The target is a helix-turn-helix transcriptional regulator from Caldilineaceae, or possibly one domain of it.

Target sequence: MVAEPEMLEDIRDYDDARQRLAAGEEVVPSQVVYAILDGENPLRVWREHRHLTQQELADRAGISKPYLSQLEAGKRTGTTDVLARLAETLNLTIDDIVR

Starting nanobody, numbered sequentially along the chain: QVQLQESGGGLVQAGGSLRLSCAASERISSWYHYGWFRQGPGKEREFAAAISTSGPKLYYADSVKGRFTISRDNDKNTVYLQMNSLKPDDTAVYYCAASRGPSILLLYAGRGYYYWGQGTQVTVSS

Backbone model:
């Protein structure tokens, strides 16, 4: 899934503000990058890397498990607000979980 | 439009260290993802390391992981590449690049980088 141009600007604005609030840097493991480059969904790859089930992530992000499953399958496009909550839960930025 | 200028290249013996700098004409904390790429003799340009502006997230090619460290100094508008335990295979022209692209994954492919420096030569002798 490729983000729409208007969504791209919103993602940058959100990520800039989050960077000012959150601190830690993180080295991204090569297996995460390779999985995403091979076509796996970034949200699923990062969720699994954080050792969370779909239910656990959905609960923490305040969304239903079926909705998260559809996002991970690429069957639905999340709003910026939903993506922000997911990213915050995973200690990521929205840029990390979109294609 | 950002201008990038690399410095810090040179000749070093194997096992040695160099620190590359990439000075940017715009503040590096707002809009750009920065990367270092290298091109060795007779080889294609390849990804070495990248740093996102948010998070931040740090990315390294497997060939340099543990030996190279990317960092930034927002006050000086500069991105650095600290290269330790250098090997002859690290000999290359090193390029700094910047992108406003939405996906950091383009860094591995070298696509979506709109601004490139002129390169600085690193030569590692045996």
């Amino acid at each position: 899934m490729v983000a729409e141009p208007e969504m791209l600007e919103d993602i940058r604005d959100y990520d800039d503000a989050r960077q000012r609030l959150a601190a830690g840097e993180e080295v991204v493991p090569s297996q995460v990058v390779y999985a995403i480059l091979d076509g796996e969904n970034p949200l699923r790859v990062w969720r699994e890397h954080r050792h969370l089930t779909q239910q656990e992530l959905a609960d923490r992000a305040g969304i239903s498990k079926p909705y998260l499953s559809q996002l991970e399958a690429g069957k639905r496009t999340g709003t910026t607000d939903v993506l922000a909550r997911l990213a915050e839960t995973l200690n990521l930025t929205i840029d990390d979980i979109v294609r | 439009q950002v201008q990038l200028q690399e410095s810090g290249g040179g000749l070093v013996q194997a096992g040695g260290s160099l620190r590359l700098s990439c000075a940017a004409s715009e503040r590096i904390s707002s809009w750009y993802h920065y990367g270092w790429f290298r091109q060795g003799p007779g080889k294609e340009r390849e990804f070495a390391a990248a740093i996102s502006t948010s998070g931040p997230k740090l990315y390294y090619a497997d060939s340099v992981k543990g030996r190279f460290t990317i960092s930034r100094d927002n006050d000086k508008n500069t991105v650095y590449l600290q290269m330790n335990s250098l090997k002859p295979d690290d000999t290359a022209v090193y390029y700094c690049a910047a992108s406003r692209g939405p996906s950091i994954l383009l860094l591995y492919a070298g696509r979506g980088y709109y601004y490139w420096g002129q390169g600085t030569q690193v030569t590692v002798s045996s």

All structures and binding outcomes here are computer predictions rather than measurements.

The complex between the target and the P102I mutant was predicted to be about as tight as that of the starting design, which remained the running best. Pro102, in the binder's CDR3, lay against the target's Leu8. Isoleucine kept that contact and also reached Ile11, Asp95 and Val98, so a wider footprint did not in itself bring a gain.

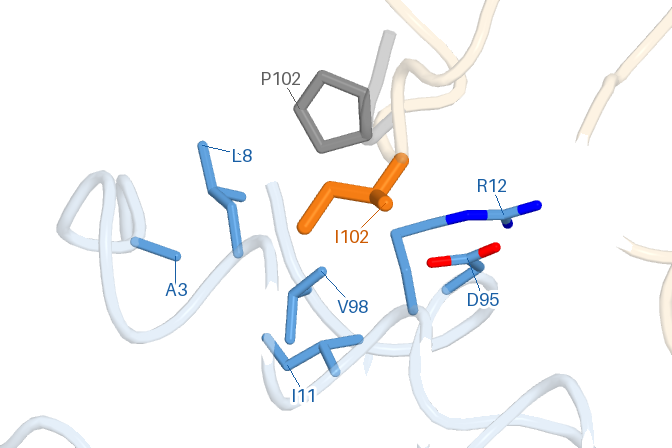
P102I beside the target's Leu8, Ile11, Asp95 and Val98, with the old side chain in gray, the new one in orange and target residues in blue. In every panel, a dashed line is a polar contact in that particular model; the discussion ignores those that don't recur across predictions.

With K57L, predicted binding rose, and this mutant became the running best. Lys57, in CDR2, had rested on the target's Glu26, Val28 and Asp96 and formed a salt bridge with Glu26. Leucine gave up the bridge but kept the packing and extended it to Trp46 and Leu92, while the binder's Ser54 lost contact with the target's Asp15. Covering this partly hydrophobic patch was apparently worth more than an ion pair.

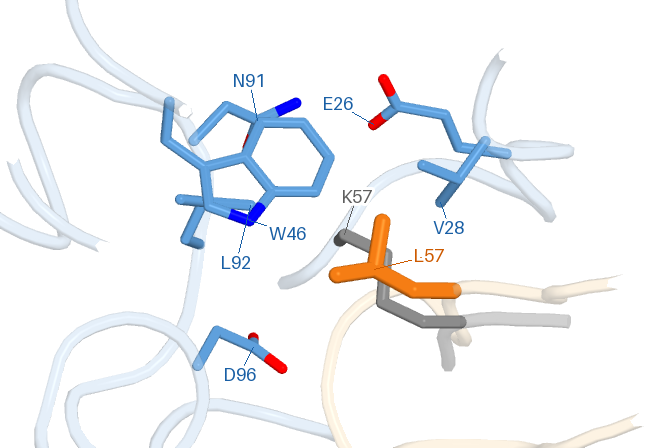
K57L among the target's Glu26, Val28, Trp46, Leu92 and Asp96.

In the S54F/L58H/R100E/L105W mutant, the binder's modelled hold on the target was far weaker, and the set was discarded. In CDR2, Phe54 only grazed the target's Thr93, as serine had, and His58 kept its backbone hydrogen bonds but lost leucine's contact with Val27. In CDR3, Glu100 gave up arginine's salt bridge to the target's Glu9, and Trp105 exchanged Leu37 for Ile36 and Arg99. The binder also shifted position, and no single substitution could be blamed.

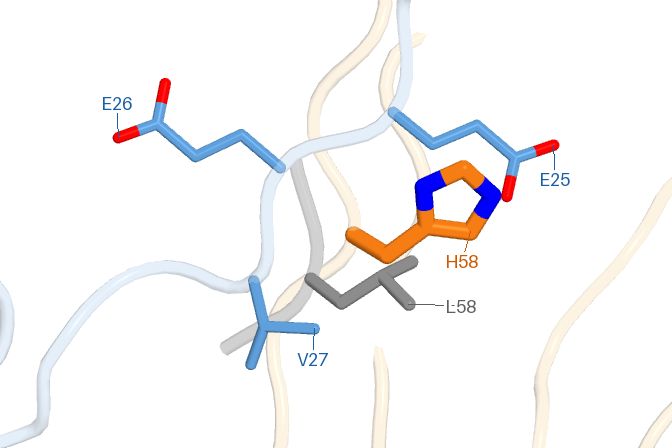
L58H beside the target's Glu25, Glu26 and Val27.

The L106R mutant was predicted to bind less tightly than the running best and was not kept. Neither leucine nor arginine at this CDR3 position touched the target consistently, so the contacts did not explain the loss.

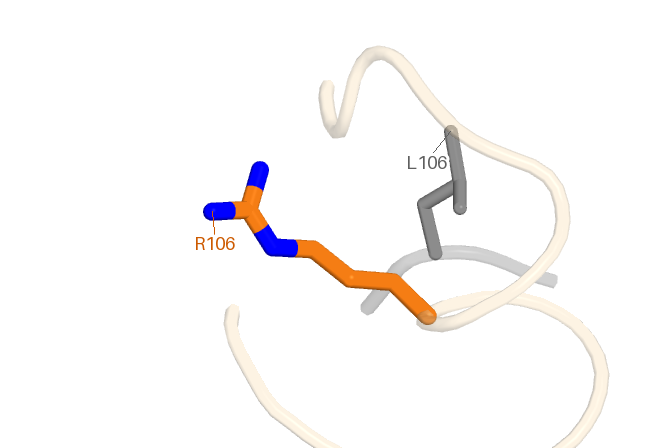
L106R, with the old binder laid onto the new pose and no target residue close enough to draw.

Modelled binding dropped with T53Y/L57T, and the pair was set aside. The binder's residue 53 made no lasting contact in either form. Thr57 stayed on the target's Val28 and Asp96 but lost leucine's contacts with Glu26, Trp46 and Leu92. The binder moved, and both Thr57 and its Tyr59 formed hydrogen bonds to Asp96. These may have been poor compensation for the hydrophobic packing, although an effect of Tyr53 could not be excluded.

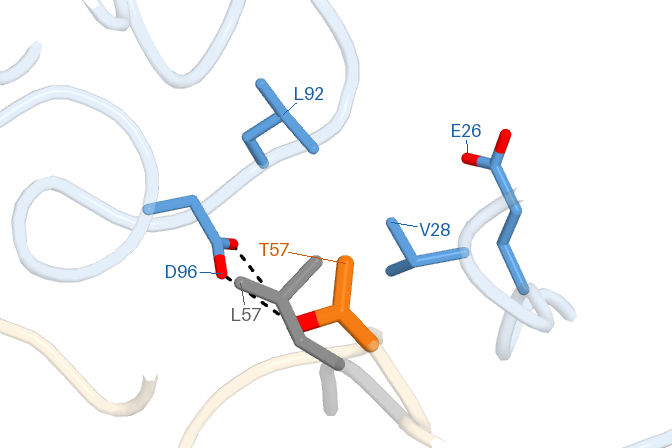
L57T near the target's Glu26, Val28, Leu92 and Asp96, with the old binder laid onto the new pose.

In the S52K/P56G mutant, the predicted hold was stronger, and both CDR2 substitutions entered the running best. Ser52 had only brushed the target's Asp96, whereas the longer, positively charged lysine formed salt bridges with Asp95 and Asp96 and a hydrogen bond to Thr93. Gly56 preserved proline's backbone hydrogen bond with the target's Glu26. The pose changed, and the binder's His33 lost its hydrogen bond to Asp95. Charge pairing was a plausible source of the gain, but a more flexible backbone could also have contributed.

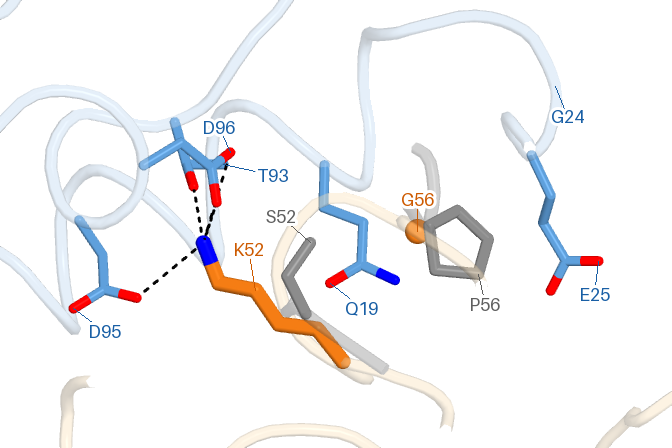
S52K and P56G near the target's Gly24, Glu25, Thr93, Asp95 and Asp96.

The G55K/Y108I mutant formed a tighter predicted complex and became the running best. Gly55, in CDR2, had scarcely reached the target's Gln19 and Thr93, but lysine lay along Asn91, Leu92 and Thr93. In CDR3, Ile108 only grazed the target's Val33, on which tyrosine had rested. As the binder resettled, its Lys52 packed against Thr93 and its Leu57 left Trp46 and Leu92. The added surface at position 55 seemed the likelier benefit, though this pair alone could not establish it.

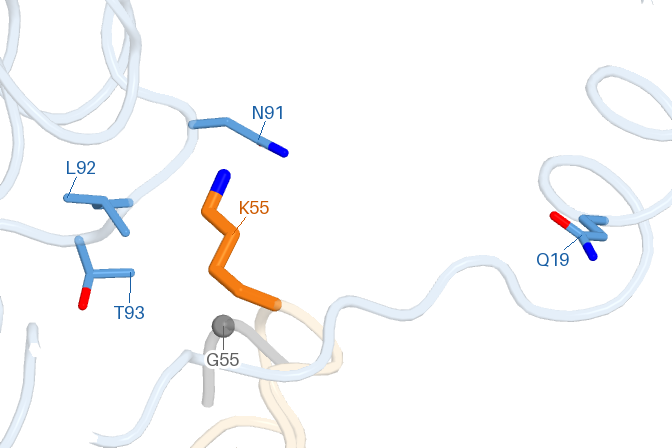
G55K beside the target's Gln19, Asn91, Leu92 and Thr93.

With L57F/L58K, computed binding fell steeply, and both leucines were retained. Phe57 added the target's Leu92 to its contacts with Glu26 and Val28. Lys58 kept the backbone hydrogen bonds to Glu26 and Val28 but no longer packed against Glu26. Nearby, the binder's Lys52 lost its packing on Thr93 and Asp96, and its Lys55 traded packing on Asn91 for a hydrogen bond. Either substitution may have disturbed the fit of CDR2 as a whole.

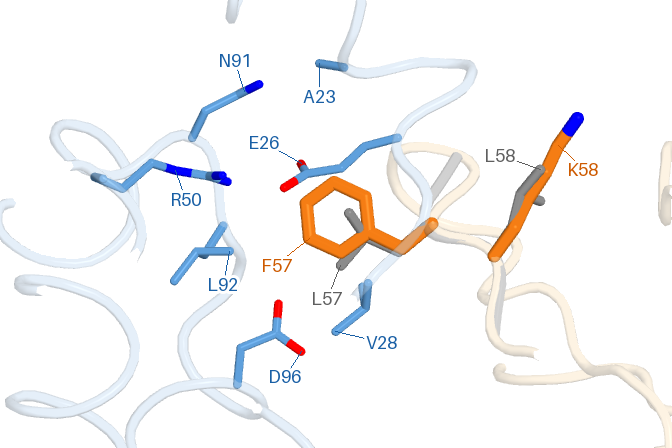
L57F and L58K near the target's Glu26, Val28, Asn91, Leu92 and Asp96.

In the L105R mutant, the binder's modelled grip was weaker, and the running best stood. Leu105 had lain on the target's Val33 and Ile36. Arginine instead rested on Leu37 and formed hydrogen bonds to the backbone of Ile36 and Leu37, while the binder's Leu57 regained Trp46. In this background, the new polar contacts apparently did not repay the uncovering of hydrophobic helix surface.

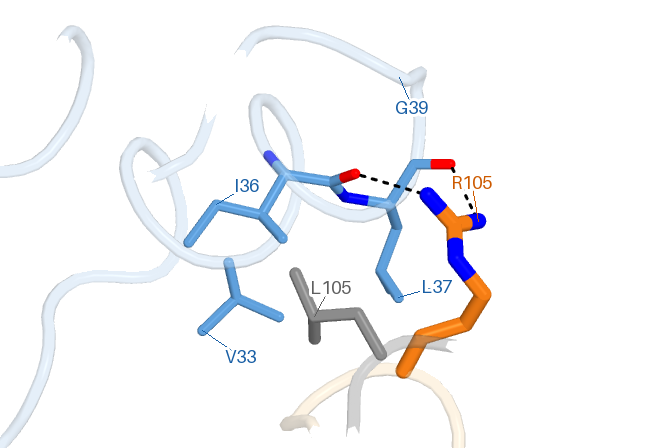
L105R beside the target's Val33, Ile36 and Leu37.

The K55G/I108L mutant was predicted to bind far less tightly than the running best and was dropped. Glycine lost lysine's packing along the target's Asn91, Leu92 and Thr93, leaving only glancing contact with Gly24 and Thr93. Leu108 made no lasting contact, though isoleucine had made little. The binder's Lys52 also lost its packing on Thr93 and its Leu105 left Val33, losses that Leu57's return to Trp46 and Leu92 did not appear to offset.

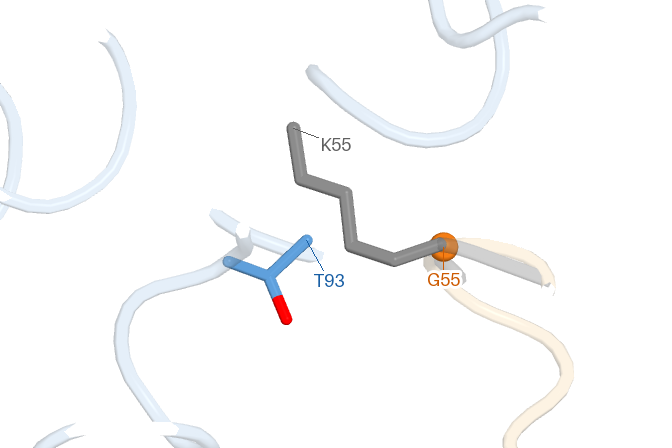
K55G near the target's Thr93, with the old binder laid onto the new pose.

Predicted binding fell sharply with L58V/L105Q, and neither substitution was kept. The shorter Val58 preserved the backbone hydrogen bonds and the contacts with the target's Glu25 and Val27, but lost the packing on Glu26. Gln105 lay on the target's Ile36 and Leu37 in place of Val33 and Ile36, and the binder's Ile108 settled onto Val33. Each change reduced hydrophobic bulk at the interface, a possible cause of the loss, but their shares were unresolved.

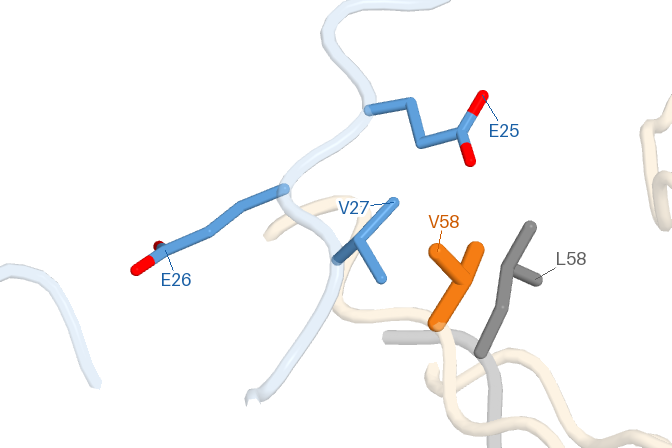
L58V beside the target's Glu25, Glu26 and Val27.

In the Y32K/S54E/P102G/L105R mutant, the computed hold was stronger, and all four substitutions were carried forward. The binder's residue 32, in CDR1, made no consistent contact before or after. Glu54 packed against the target's Thr93, which serine had only brushed, and Gly102 formed a backbone hydrogen bond to Asp95, which proline had hardly touched. Arg105 rested on the target's Leu37 and bonded to its backbone. Elsewhere, the binder's Leu57 regained Leu92 and its Ile104 met Ile36, while its Lys52 lost Thr93 and the salt bridge to Asp95.

Because L105R alone had been unfavorable in the model, its effect here was either outweighed or altered by the other changes. Ile104 may have helped by covering helix surface that Leu105 had vacated.

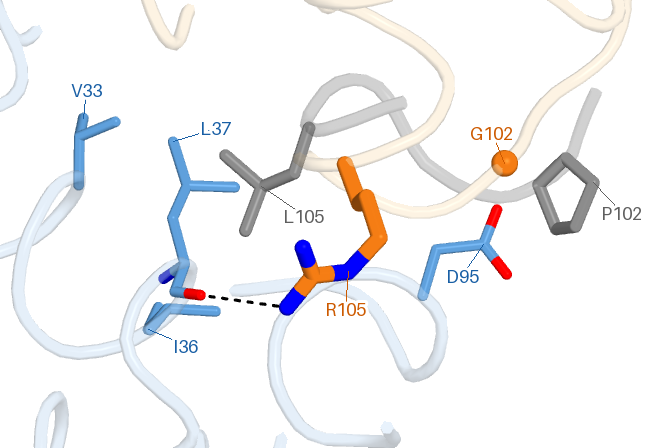
P102G and L105R near the target's Val33, Ile36, Leu37 and Asp95.

The complex with the L58F/G102S/S103T/I108D mutant was predicted to be looser, so the running best was unchanged. Phe58 kept its backbone hydrogen bonds but lost the packing on the target's Glu26. Ser102 touched Asp95 without glycine's backbone hydrogen bond, Thr103 lost a faint contact with the same residue, and Asp108 put a charge near the hydrophobic Leu37. The binder's Arg105 also let go of Leu37, and its framework Lys65 of Ser30, although Lys52 recovered Thr93. The losses were too scattered to assign to one substitution.

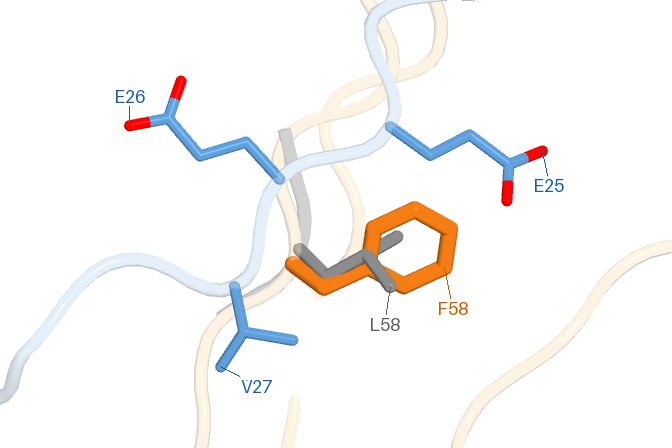
L58F beside the target's Glu25, Glu26 and Val27.

With K55G alone, modelled binding dropped heavily, and lysine was retained. In the running best, Lys55 formed a salt bridge with the target's Glu88 and lay against Asn91 and Leu92. Glycine merely grazed Gly24 and Glu25. The large loss came even though the binder's Lys32 paired with Asp95 and its Lys52 returned to Thr93. This mutant isolated the value of Lys55, whose long aliphatic stem and charged tip probably suited a loop surface with an acid nearby.

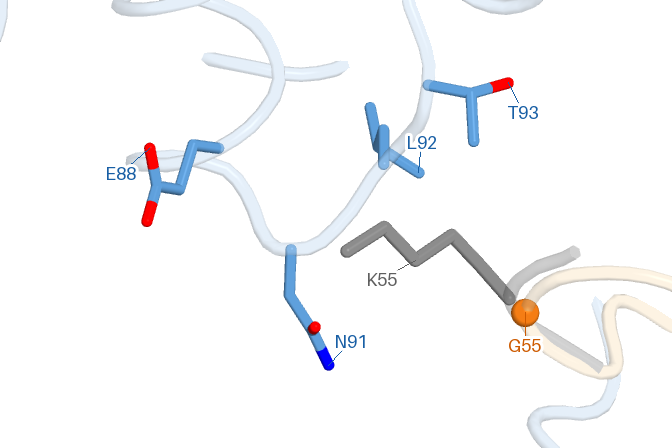
K55G near the target's Glu88, Asn91, Leu92 and Thr93.

In the L57N/Y59N mutant, the predicted hold was far weaker, and the pair was discarded. Leu57 had covered the target's Glu26, Val28, Trp46 and Leu92, and Tyr59 had covered Val28 and Val33. With asparagine at both positions, the binder could not be placed reliably, so no new contacts could be read. Small polar amides were presumably ill suited to this largely hydrophobic surface.

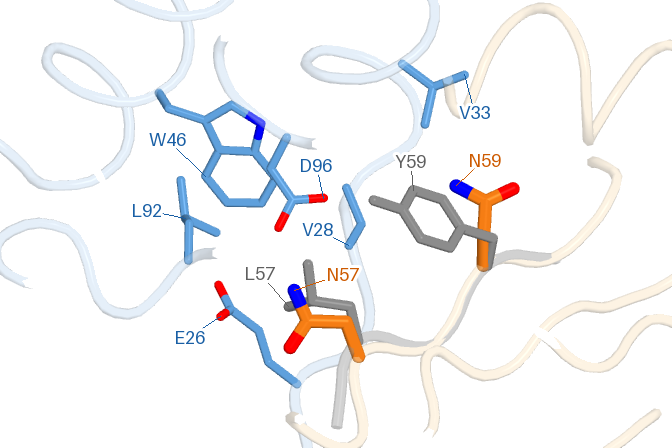
L57N and Y59N near the target's Val28, Val33, Trp46 and Leu92, with the mutant laid onto the earlier design's pose.

The K55G/G110V mutant was predicted to bind less tightly than the running best and was not adopted. Position 55 again lost the target's Glu88, Asn91 and Leu92, while CDR3 residue 110 had no lasting contact in either form. The binder's Lys52 gained contacts with Thr93 and Asp96, and its Ile108 with Leu37. These may have softened the loss, which was smaller than with K55G alone.

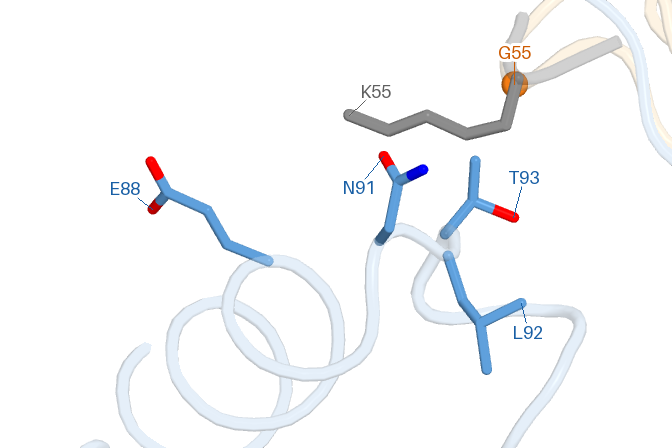
K55G beside the target's Glu88, Asn91, Leu92 and Thr93.

Computed binding declined with S99T/G101S, and these CDR3 substitutions were set aside. The binder's residue 99 stayed clear of the target, and Ser101 lost glycine's faint contact with Asp95. The neighboring Gly102 lost its backbone hydrogen bond to Asp95, although the binder's Lys32 paired with that aspartate and its Lys52 regained Thr93. The loop may have needed glycine's flexibility at position 101 to present its backbone.

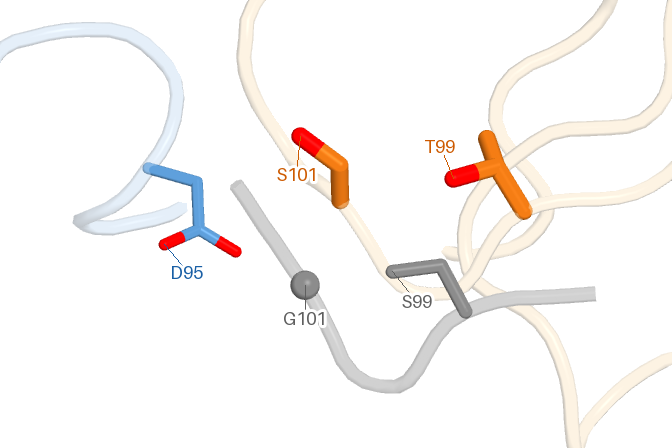
S99T and G101S near the target's Asp95.

In the S99T/R100Y mutant, the binder's modelled hold was essentially unchanged, and the running best stayed in place. Neither position touched the target consistently before or after, so Arg100 no longer had the interface role it had in earlier designs. The tolerance of S99T here pointed to G101S as the likelier cause of the preceding loss.

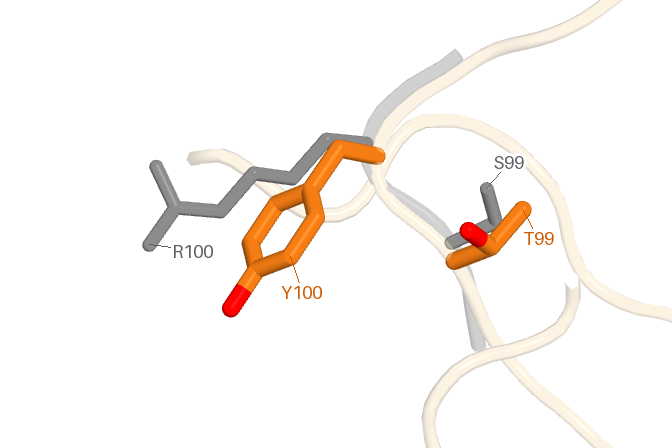
S99T and R100Y, with no target residue close enough to draw.

The Y34V/K55G mutant formed a far looser predicted complex and was not kept. The binder's residue 34, in CDR1, made no lasting contact as tyrosine or valine. Gly55 once more gave up the target's Glu88, Asn91 and Leu92. The binder's Tyr59 also left Val33 and its Arg105 lost the hydrogen bond to Leu37, although its His33 and Lys52 gained contacts around Thr93, Asp95 and Asp96. Since K55G alone had caused a large drop, Y34V was not needed to explain this one.

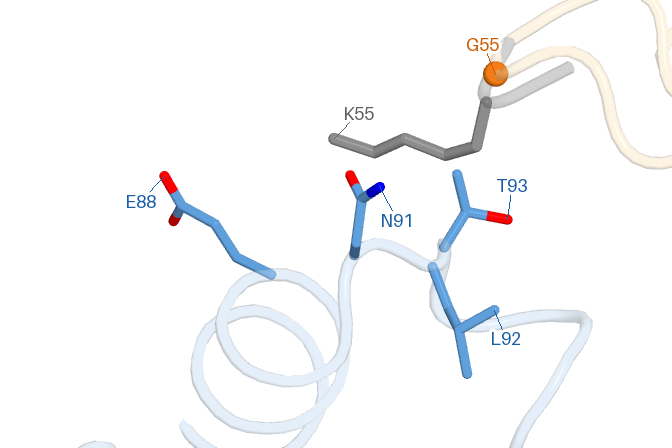
K55G with the target's Glu88, Asn91, Leu92 and Thr93.

The best design overall was therefore Y32K/S52K/S54E/G55K/P56G/K57L/P102G/L105R/Y108I. It was predicted to bind far more strongly than the starting nanobody, with a confidently modelled interface.

Final sequence: QVQLQESGGGLVQAGGSLRLSCAASERISSWKHYGWFRQGPGKEREFAAAIKTEKGLLYYADSVKGRFTISRDNDKNTVYLQMNSLKPDDTAVYYCAASRGGSIRLLIAGRGYYYWGQGTQVTVSS

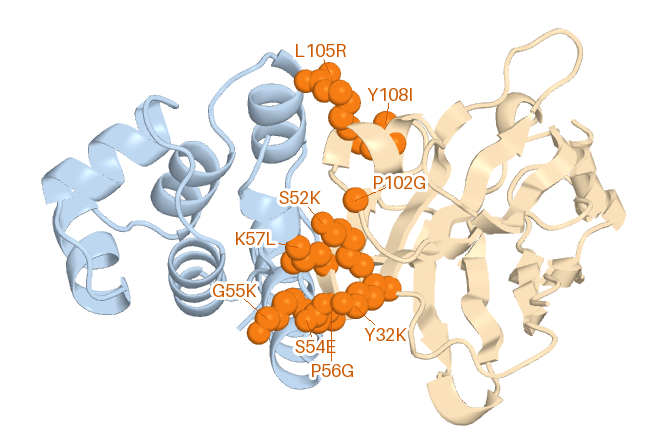
The whole final complex, with the target in pale blue, the binder in pale orange and side chains that differ from the start as orange spheres.

Against this target, the predictions favored an interface carried mainly by CDR2. The backbone of binder residues 56 and 58 paired with the target's Glu26 and Val28 loop segment. Around it, the preferred side chains were leucine at 57 for the Val28, Trp46 and Leu92 patch, leucine at 58 for Glu25 through Val27, and tyrosine at 59 for Val28 and Val33. Long, positive side chains suited the neighboring acids, with Lys55 reaching Glu88 and Lys52 reaching Asp96. Single substitutions supported Leu57 and Lys55 directly, while the other preferences rested on combined changes.

Further contacts came from the binder's Glu54 on the target's Thr93 and from its framework, where Tyr60 lay on Val27, Asp62 bonded to Ser30 and Tyr34, and Lys65 bonded to Ser30. In CDR3, the predictions favored glycines at 101 and 102 near the target's Asp95 and hydrophobic cover for its Ile36, with Arg105 succeeding only alongside other substitutions. They argued against removing the side chain at 55, putting polar residues at 57 and 59, or replacing Leu58, since every mutant that did so was predicted to bind more weakly, even when it gained hydrogen bonds or salt bridges elsewhere.